Designing a minibinder against a Thalassovita autumnalis domain

The target is putative domain 1 from Thalassovita autumnalis.

Target sequence: MTSPQLDLTSTGARALVGYDIETDPQGDVLVSLSIGGQHLNRVDTLHGGIVSMLLDTAMGVAASRHFQTGDSLPQVVTLSLTTDFLSAAPSGQRVVARGWIDGGGHKICYAKAELRGEAEEGRLYASGSSVLKRVRDRE

Starting binder sequence: SREEKRERLREKLKEEAFDDEDKIEDLLDSIDDMMDNPALDVEEILRYAKIIIIEDDYEDPDKALELVEEYLRQ

Predicted structure:
Amino acid sequence: MTSPQLDLTSTGARALVGYDIETDPQGDVLVSLSIGGQHLNRVDTLHGGIVSMLLDTAMGVAASRHFQTGDSLPQVVTLSLTTDFLSAAPSGQRVVARGWIDGGGHKICYAKAELRGEAEEGRLYASGSSVLKRVRDRE
Amino acid sequence: SREEKRERLREKLKEEAFDDEDKIEDLLDSIDDMMDNPALDVEEILRYAKIIIIEDDYEDPDKALELVEEYLRQ
Repeated sequence: MTSPQLDLTSTGARALVGYDIETDPQGDVLVSLSIGGQHLNRVDTLHGGIVSMLLDTAMGVAASRHFQTGDSLPQVVTLSLTTDFLSAAPSGQRVVARGWIDGGGHKICYAKAELRGEAEEGRLYASGSSVLKRVRDRE
Repeated sequence: SREEKRERLREKLKEEAFDDEDKIEDLLDSIDDMMDNPALDVEEILRYAKIIIIEDDYEDPDKALELVEEYLRQ
């Protein structure tokens, strides 16, 4: 099952960092980044803050889709973001954060994400979990 | 019952902490969603409730959180 393509092209964070957002045929959210020099920490691996941002973005878009009841995508806020840094992602490769919903109701949901290399075997660099709340509607 | 306890919390919140029905209802709905998750303990739910209370700019956030804690521990 697929959902309508989300319009995520105009956020400041996306413009600053350079990641792309799409969905797969199963409806999971994919956030991808080609790692360049601007993304690196002092030891020349993907900065942990950017790792967390990619995971948070994937989980946040997944949460918005979880809460969606019409054509517009509800906004969400992250109440908790936990990141496990499992391996350092080197410069010069493309990574993909896959996000999905692991449970929830109509106001609160629980998301998971994994950051992997795009290449075959998809080495796992990080995993994340979050608790997200739907922002109140003006209804 | 949980429904009766929720109604008492709503009235106490309105009387003692914040007179905004929409924001109180949003908080109560969020708490109930979290209570349905057996993986969350009371302290975790309180942490998330505190974030919601602060973001919604409750008039007396400390009192609101105290009332929520009483509700969760009953």

Every structure and binding outcome here is a computational prediction, and none has been measured in an experiment.

1. Problem: What happens when the starting binder, our first parent sequence, takes D to Q at position 29, L to M at 40 and D to K at 56?

Solution: Affinity is expected to stay about the same, so the parent stands. Q29 still rests against target K107, and M40 against target Y110. K56 trades a salt bridge with target R136 for like charges nearby, at target K133 and R136. Possibly offsetting this, binder Y48 gains a hydrogen bond to target S80, and binder K23 no longer holds its charge near R136.

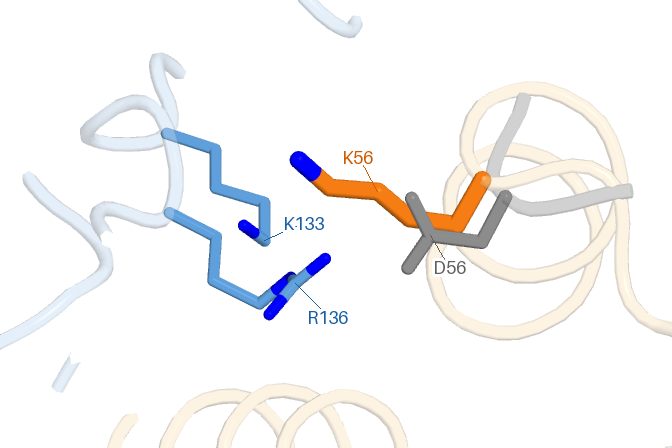
D to K at 56 beside target K133 and R136, with the old side chain gray, the new one orange and target residues blue. The close-ups each come from a single predicted structure, whose polar contacts are dashed; some don't hold up in repeat predictions, and the text doesn't count them.

2. Problem: How does K to L at position 23, in helix 2, affect binding?

Solution: This substitution is expected to enhance affinity, and the mutant becomes the parent sequence. K23 lies against target R136, putting positive charges close together. Leucine keeps the packing without the charge, so relief of repulsion is the likely explanation.

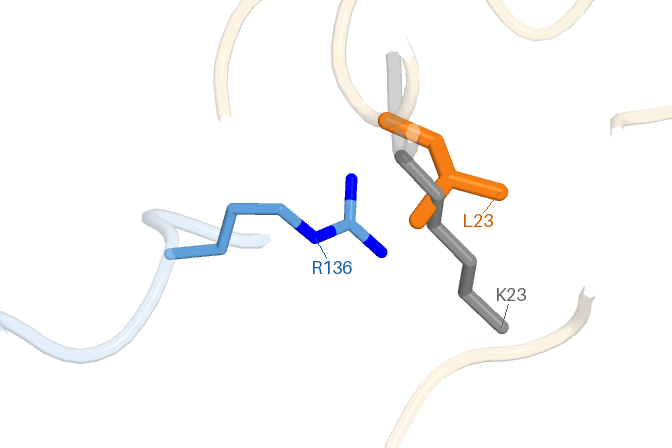
K to L at 23, with target R136.

3. Problem: What comes of D to L at position 33, L to P at 40 and D to N at 56?

Solution: Predicted affinity falls sharply, and the model cannot place the binder reliably. In the parent, D33 hydrogen-bonds to the backbone of target H106, K107 and I108, which a leucine side chain cannot do. Proline may also distort the loop touching target Y110, while D56 only grazes target R136 and R138. The individual effects cannot be separated here.

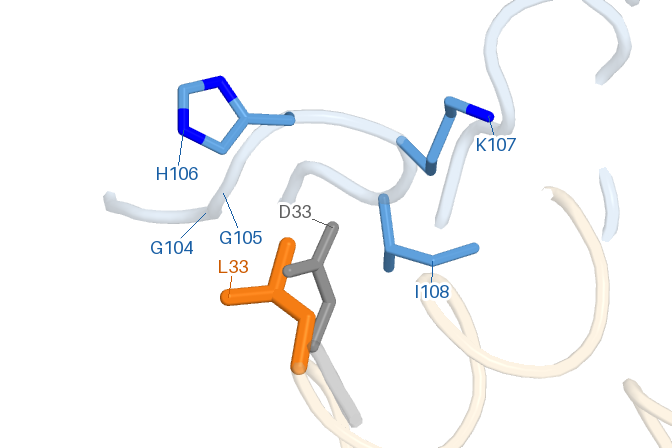
D to L at 33 near target G104 through I108, with the mutant overlaid on the parent's pose.

4. Problem: How does the binder respond to D to Q at position 22, D to K at 29 and D to Q at 56?

Solution: The mutant is expected to reduce affinity greatly, and no dependable binding pose emerges. The parent's D29 forms a salt bridge with target K107, while D22 and D56 brush target R136. Removing these acids and adding a lysine probably suits such a positive surface poorly.

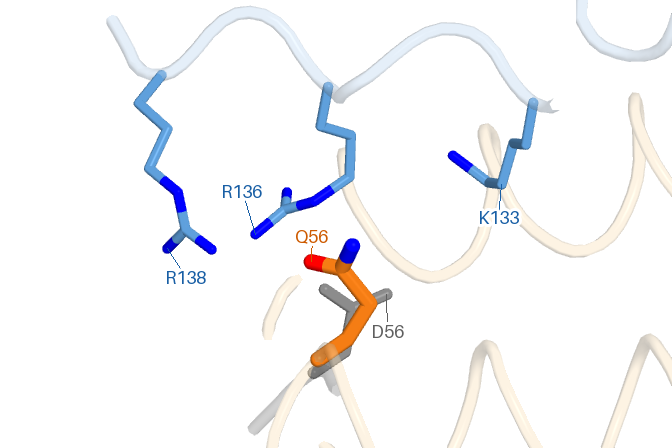
D to Q at 56 near target K133, R136 and R138, with the mutant overlaid on the parent's pose.

5. Problem: What about D to G at position 20, S to V at 30 and N to R at 37?

Solution: A large loss of affinity is expected, with the binder's placement uncertain. In the parent, D20 skims target R136, S30 sits against target I108, and N37 against target Y110. Branched valine or long, positive arginine may fit badly, but neither is tested alone.

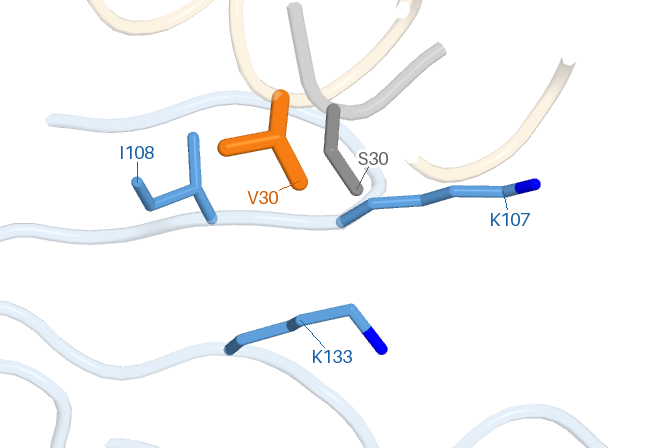
S to V at 30, with target K107, I108 and K133.

6. Problem: What is the effect of D to W at position 29, L to F at 40 and Y to H at 48?

Solution: These substitutions are expected to reduce affinity severely, leaving no trustworthy pose. Tryptophan cannot keep D29's salt bridge to target K107, and phenylalanine adds bulk beside target Y110. Histidine offers less nonpolar surface where Y48 covers target L79, S80 and V131. Any of these could contribute.

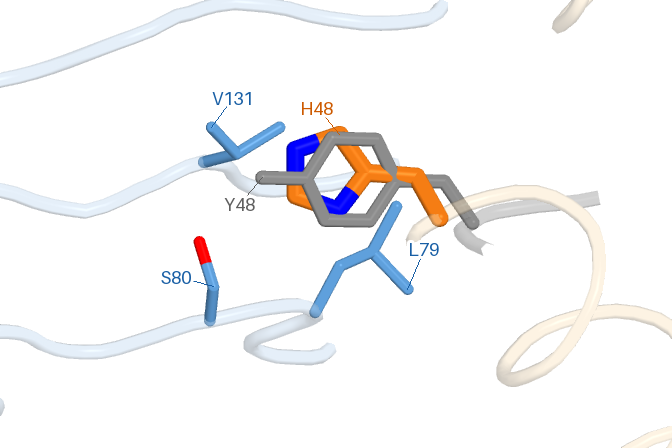
Y to H at 48, with target L79, S80 and V131.

7. Problem: Does E to Y at position 55, in helix 3, make a difference?

Solution: It is expected to reduce affinity greatly, and the model settles on no convincing pose. E55 has no consistent contact with the target in the parent, so the contacts do not explain this result.

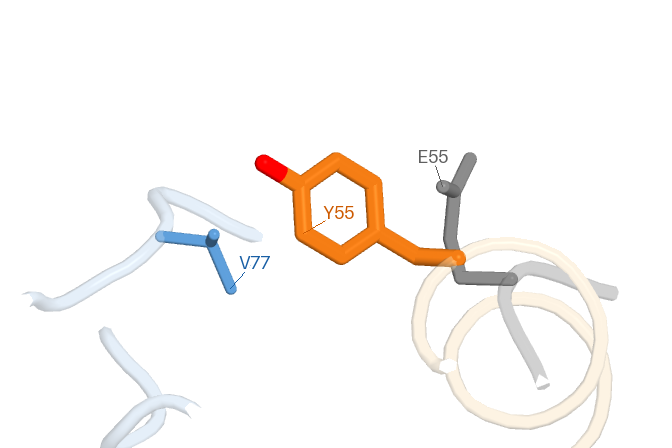
E to Y at 55, with target V77.

8. Problem: What does D to L at position 33 do on its own?

Solution: Expected affinity drops steeply. The hydrogen bonds to the target's H106–I108 backbone vanish, and the binder shifts, placing L33 against target G104, I108 and Y110. Binder D26 exchanges its salt bridges with target K107 and K133 for one with R134. D33 thus appears to hold the binder in register, something greasy packing cannot replace.

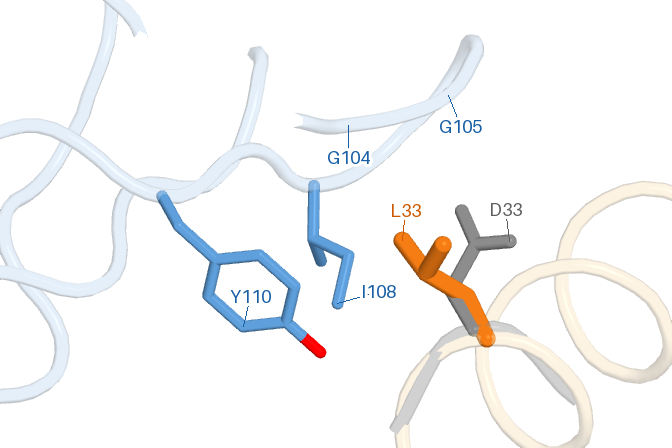
D to L at 33 near target G104, G105, I108 and Y110, with the parent overlaid on the mutant's pose.

9. Problem: How do L to N at position 40, I to S at 51 and I to V at 52 fare together?

Solution: They are expected to reduce affinity. N40 hydrogen-bonds to target Y110 where leucine packed against it, and little S51 hardly reaches target L79. V52 keeps contact with target K133 and adds L79. The new contacts may not repay the nonpolar surface given up.

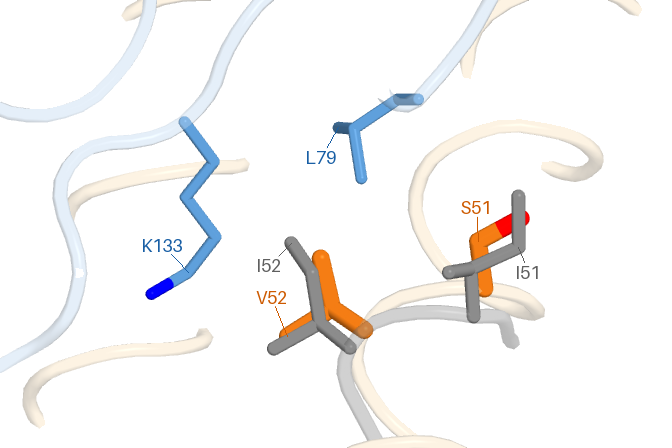
I to V at 52 and I to S at 51, with target L79 and K133.

10. Problem: What follows from D to E at position 26, S to L at 30 and I to T at 51?

Solution: Predicted binding is far weaker, with no reliable pose. The parent's D26 pairs with target K107 and K133, an arrangement that longer glutamate might upset. Leucine could crowd target I108, and threonine offers target L79 less to pack against, though these remain guesses.

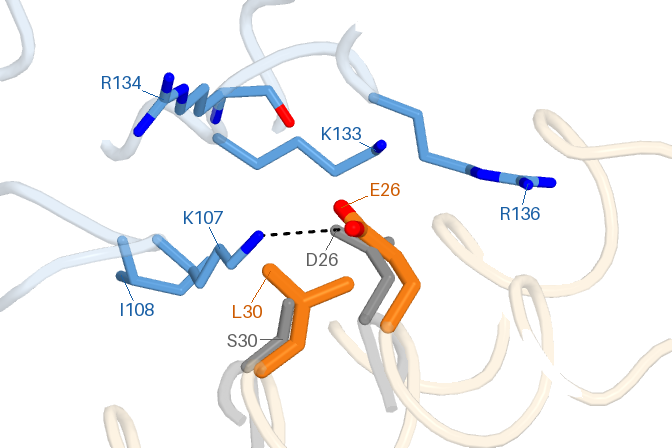
D to E at 26 and S to L at 30, with target K107, I108, K133, R134 and R136.

11. Problem: What happens with M to L at position 34, Y to L at 48 and I to K at 51?

Solution: The combination is expected to enhance affinity and becomes the parent sequence. L34 stays against target I108, while L48 covers target L79 and V131 but lets go of S80. K51 keeps contact with L79, presumably through its hydrocarbon stem, and binder I52 now touches L79 too. Compact leucines may fit this nonpolar patch better, but no single substitution can take the credit.

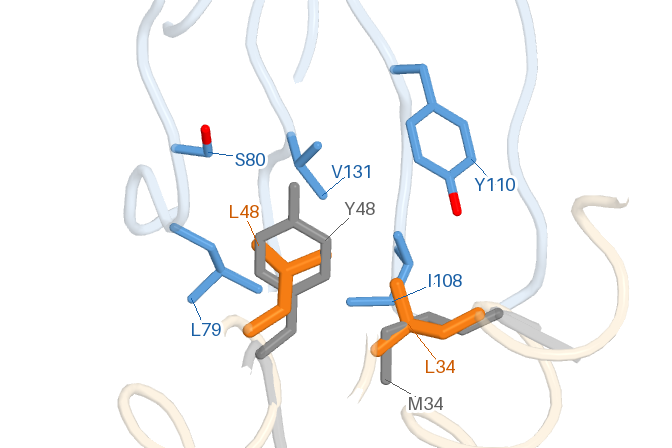
Y to L at 48 and M to L at 34, with target L79, S80, I108, Y110 and V131.

12. Problem: How does this parent respond to K to R at position 50, E to Y at 55 and E to D at 69?

Solution: Little change in affinity is expected, and the parent is kept. Positions 50 and 69 make no lasting target contact before or after. Y55 settles against target V77, which E55 only grazed, and binder D29 gains a salt bridge to target K107. Compared with mutant 7, this suggests that tyrosine's effect here depends on the surrounding sequence.

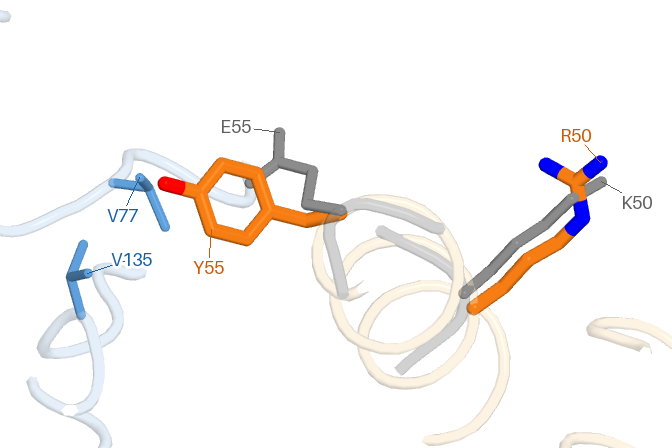
E to Y at 55 and K to R at 50, with target V77 and V135.

13. Problem: What do D to A at position 20, L to I at 23 and L to V at 40 bring?

Solution: This mutant is expected to reduce affinity. In the present parent, D20 forms a salt bridge with target R136, which alanine loses. I23 and V40 keep their contacts with target R136 and Y110, respectively. The missing charge pair is a plausible cause, although the altered side-chain shapes may matter too.

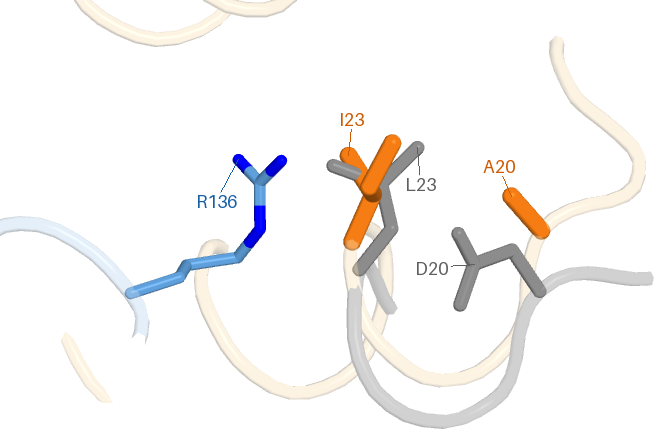
L to I at 23 and D to A at 20, with target R136.

14. Problem: Does D to E at loop position 57 matter?

Solution: Predicted affinity is essentially unchanged, so the parent stays. Neither side chain holds a contact with the target, and the charge is preserved.

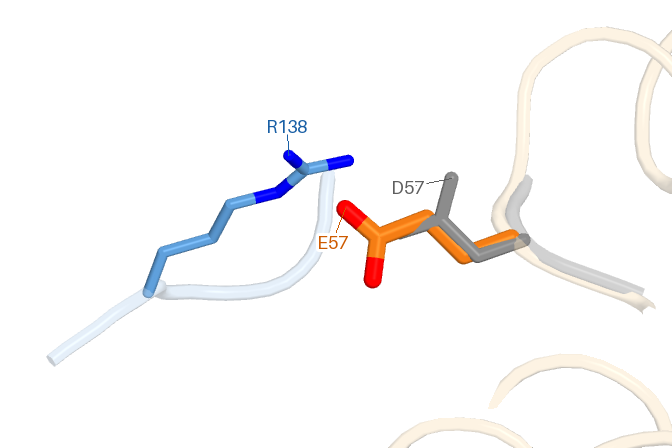
D to E at 57, with target R138.

15. Problem: What is the result of D to V at position 33?

Solution: Valine is expected to reduce affinity drastically, and the binder's position becomes uncertain. Like leucine, it has no side-chain oxygen to accept hydrogen bonds from the target's H106–I108 backbone. That shared deficiency probably explains both results.

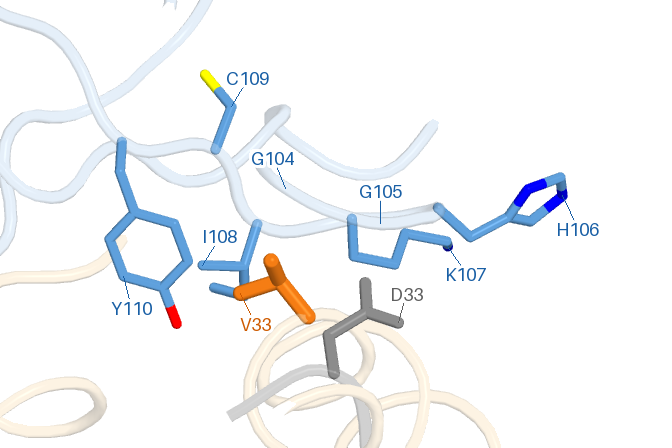
D to V at 33 near target G104 through Y110, with the mutant overlaid on the parent's pose.

16. Problem: How about D to E at position 26, L to F at 40 and E to I at 55?

Solution: Much weaker binding is expected. E26 keeps the salt bridge to target K107 but loses target K133 and R136. F40 still meets target Y110 and I55 packs against target V77, while binder L48 slips off target L79. As in mutant 10, glutamate is a suspect, but it is never tested alone.

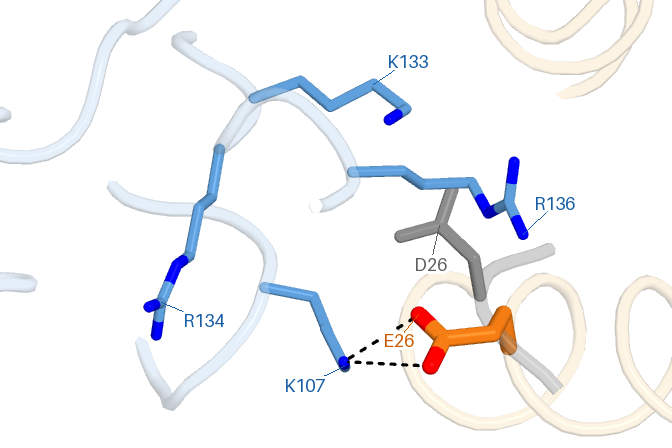
D to E at 26, with target K107, K133, R134 and R136.

17. Problem: What comes of L to K at position 23, L to F at 34 and K to R at 51?

Solution: Together they are expected to reduce affinity. K23 no longer keeps leucine's contact with target R136, consistent with the preference seen in mutant 2. F34 and R51 still touch target I108 and L79, respectively, so their share is unclear.

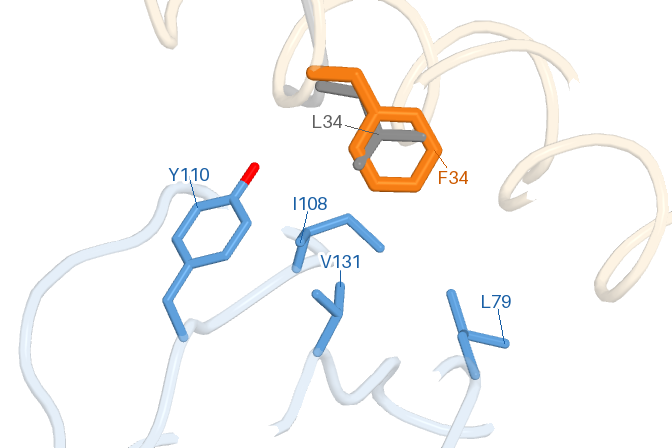
L to F at 34, with target L79, I108, Y110 and V131.

18. Problem: What is the effect of D to T at position 20, L to D at 48 and D to E at 56?

Solution: A major reduction in affinity is expected. T20 loses the salt bridge to target R136. D48 loses target V131 and puts a charge against nonpolar target L79, which is probably costly. E56 preserves the salt bridges to target R136 and R138, making it a less likely cause.

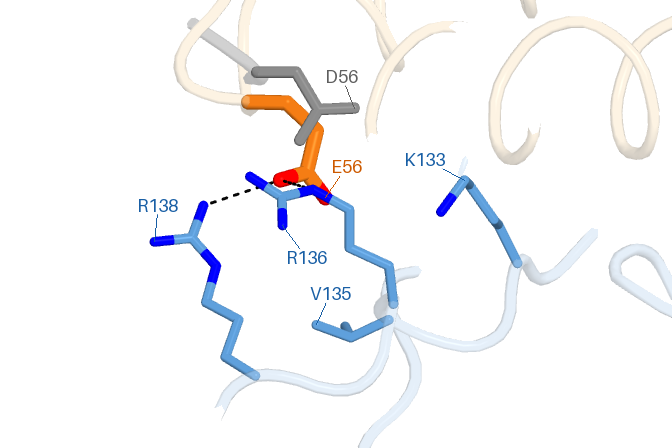
D to E at 56, with target K133, V135, R136 and R138.

The best design overall is mutant 11, carrying K to L at 23, M to L at 34, Y to L at 48 and I to K at 51. It is expected to bind far more strongly than the starting binder, and its interface is modelled with confidence.

Final binder sequence: SREEKRERLREKLKEEAFDDEDLIEDLLDSIDDLMDNPALDVEEILRLAKKIIIEDDYEDPDKALELVEEYLRQ

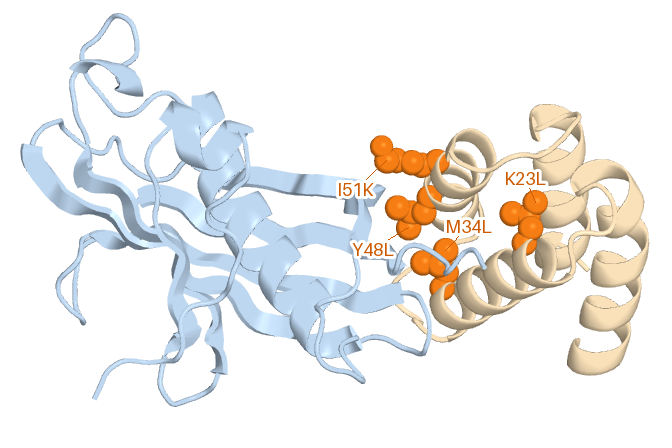
The final complex, with the target pale blue, the binder pale orange and side chains that differ from the start as orange spheres.

For this target, the predictions most clearly favor aspartate at binder position 33, hydrogen-bonded to the target's H106–I108 backbone. They also favor acids facing the positive surface: binder D26 against target K107 and K133, D29 beside K107, and D20 and D56 near R136, although 56 tolerates change in one combination. At binder position 23, uncharged leucine is preferred to lysine against target R136.

The remaining contacts are mostly packing. Binder S30 and L34 meet target I108, and binder N37 and L40 meet target Y110, with N37 also hydrogen-bonding to it. Binder L48, K51 and I52 cover target L79, with L48 reaching V131. The predictions argue against nonpolar residues at 33 and, less firmly because the substitutions come in groups, against a longer acid at 26, a charge at 48, short polar residues at 51 and removing several acids at once.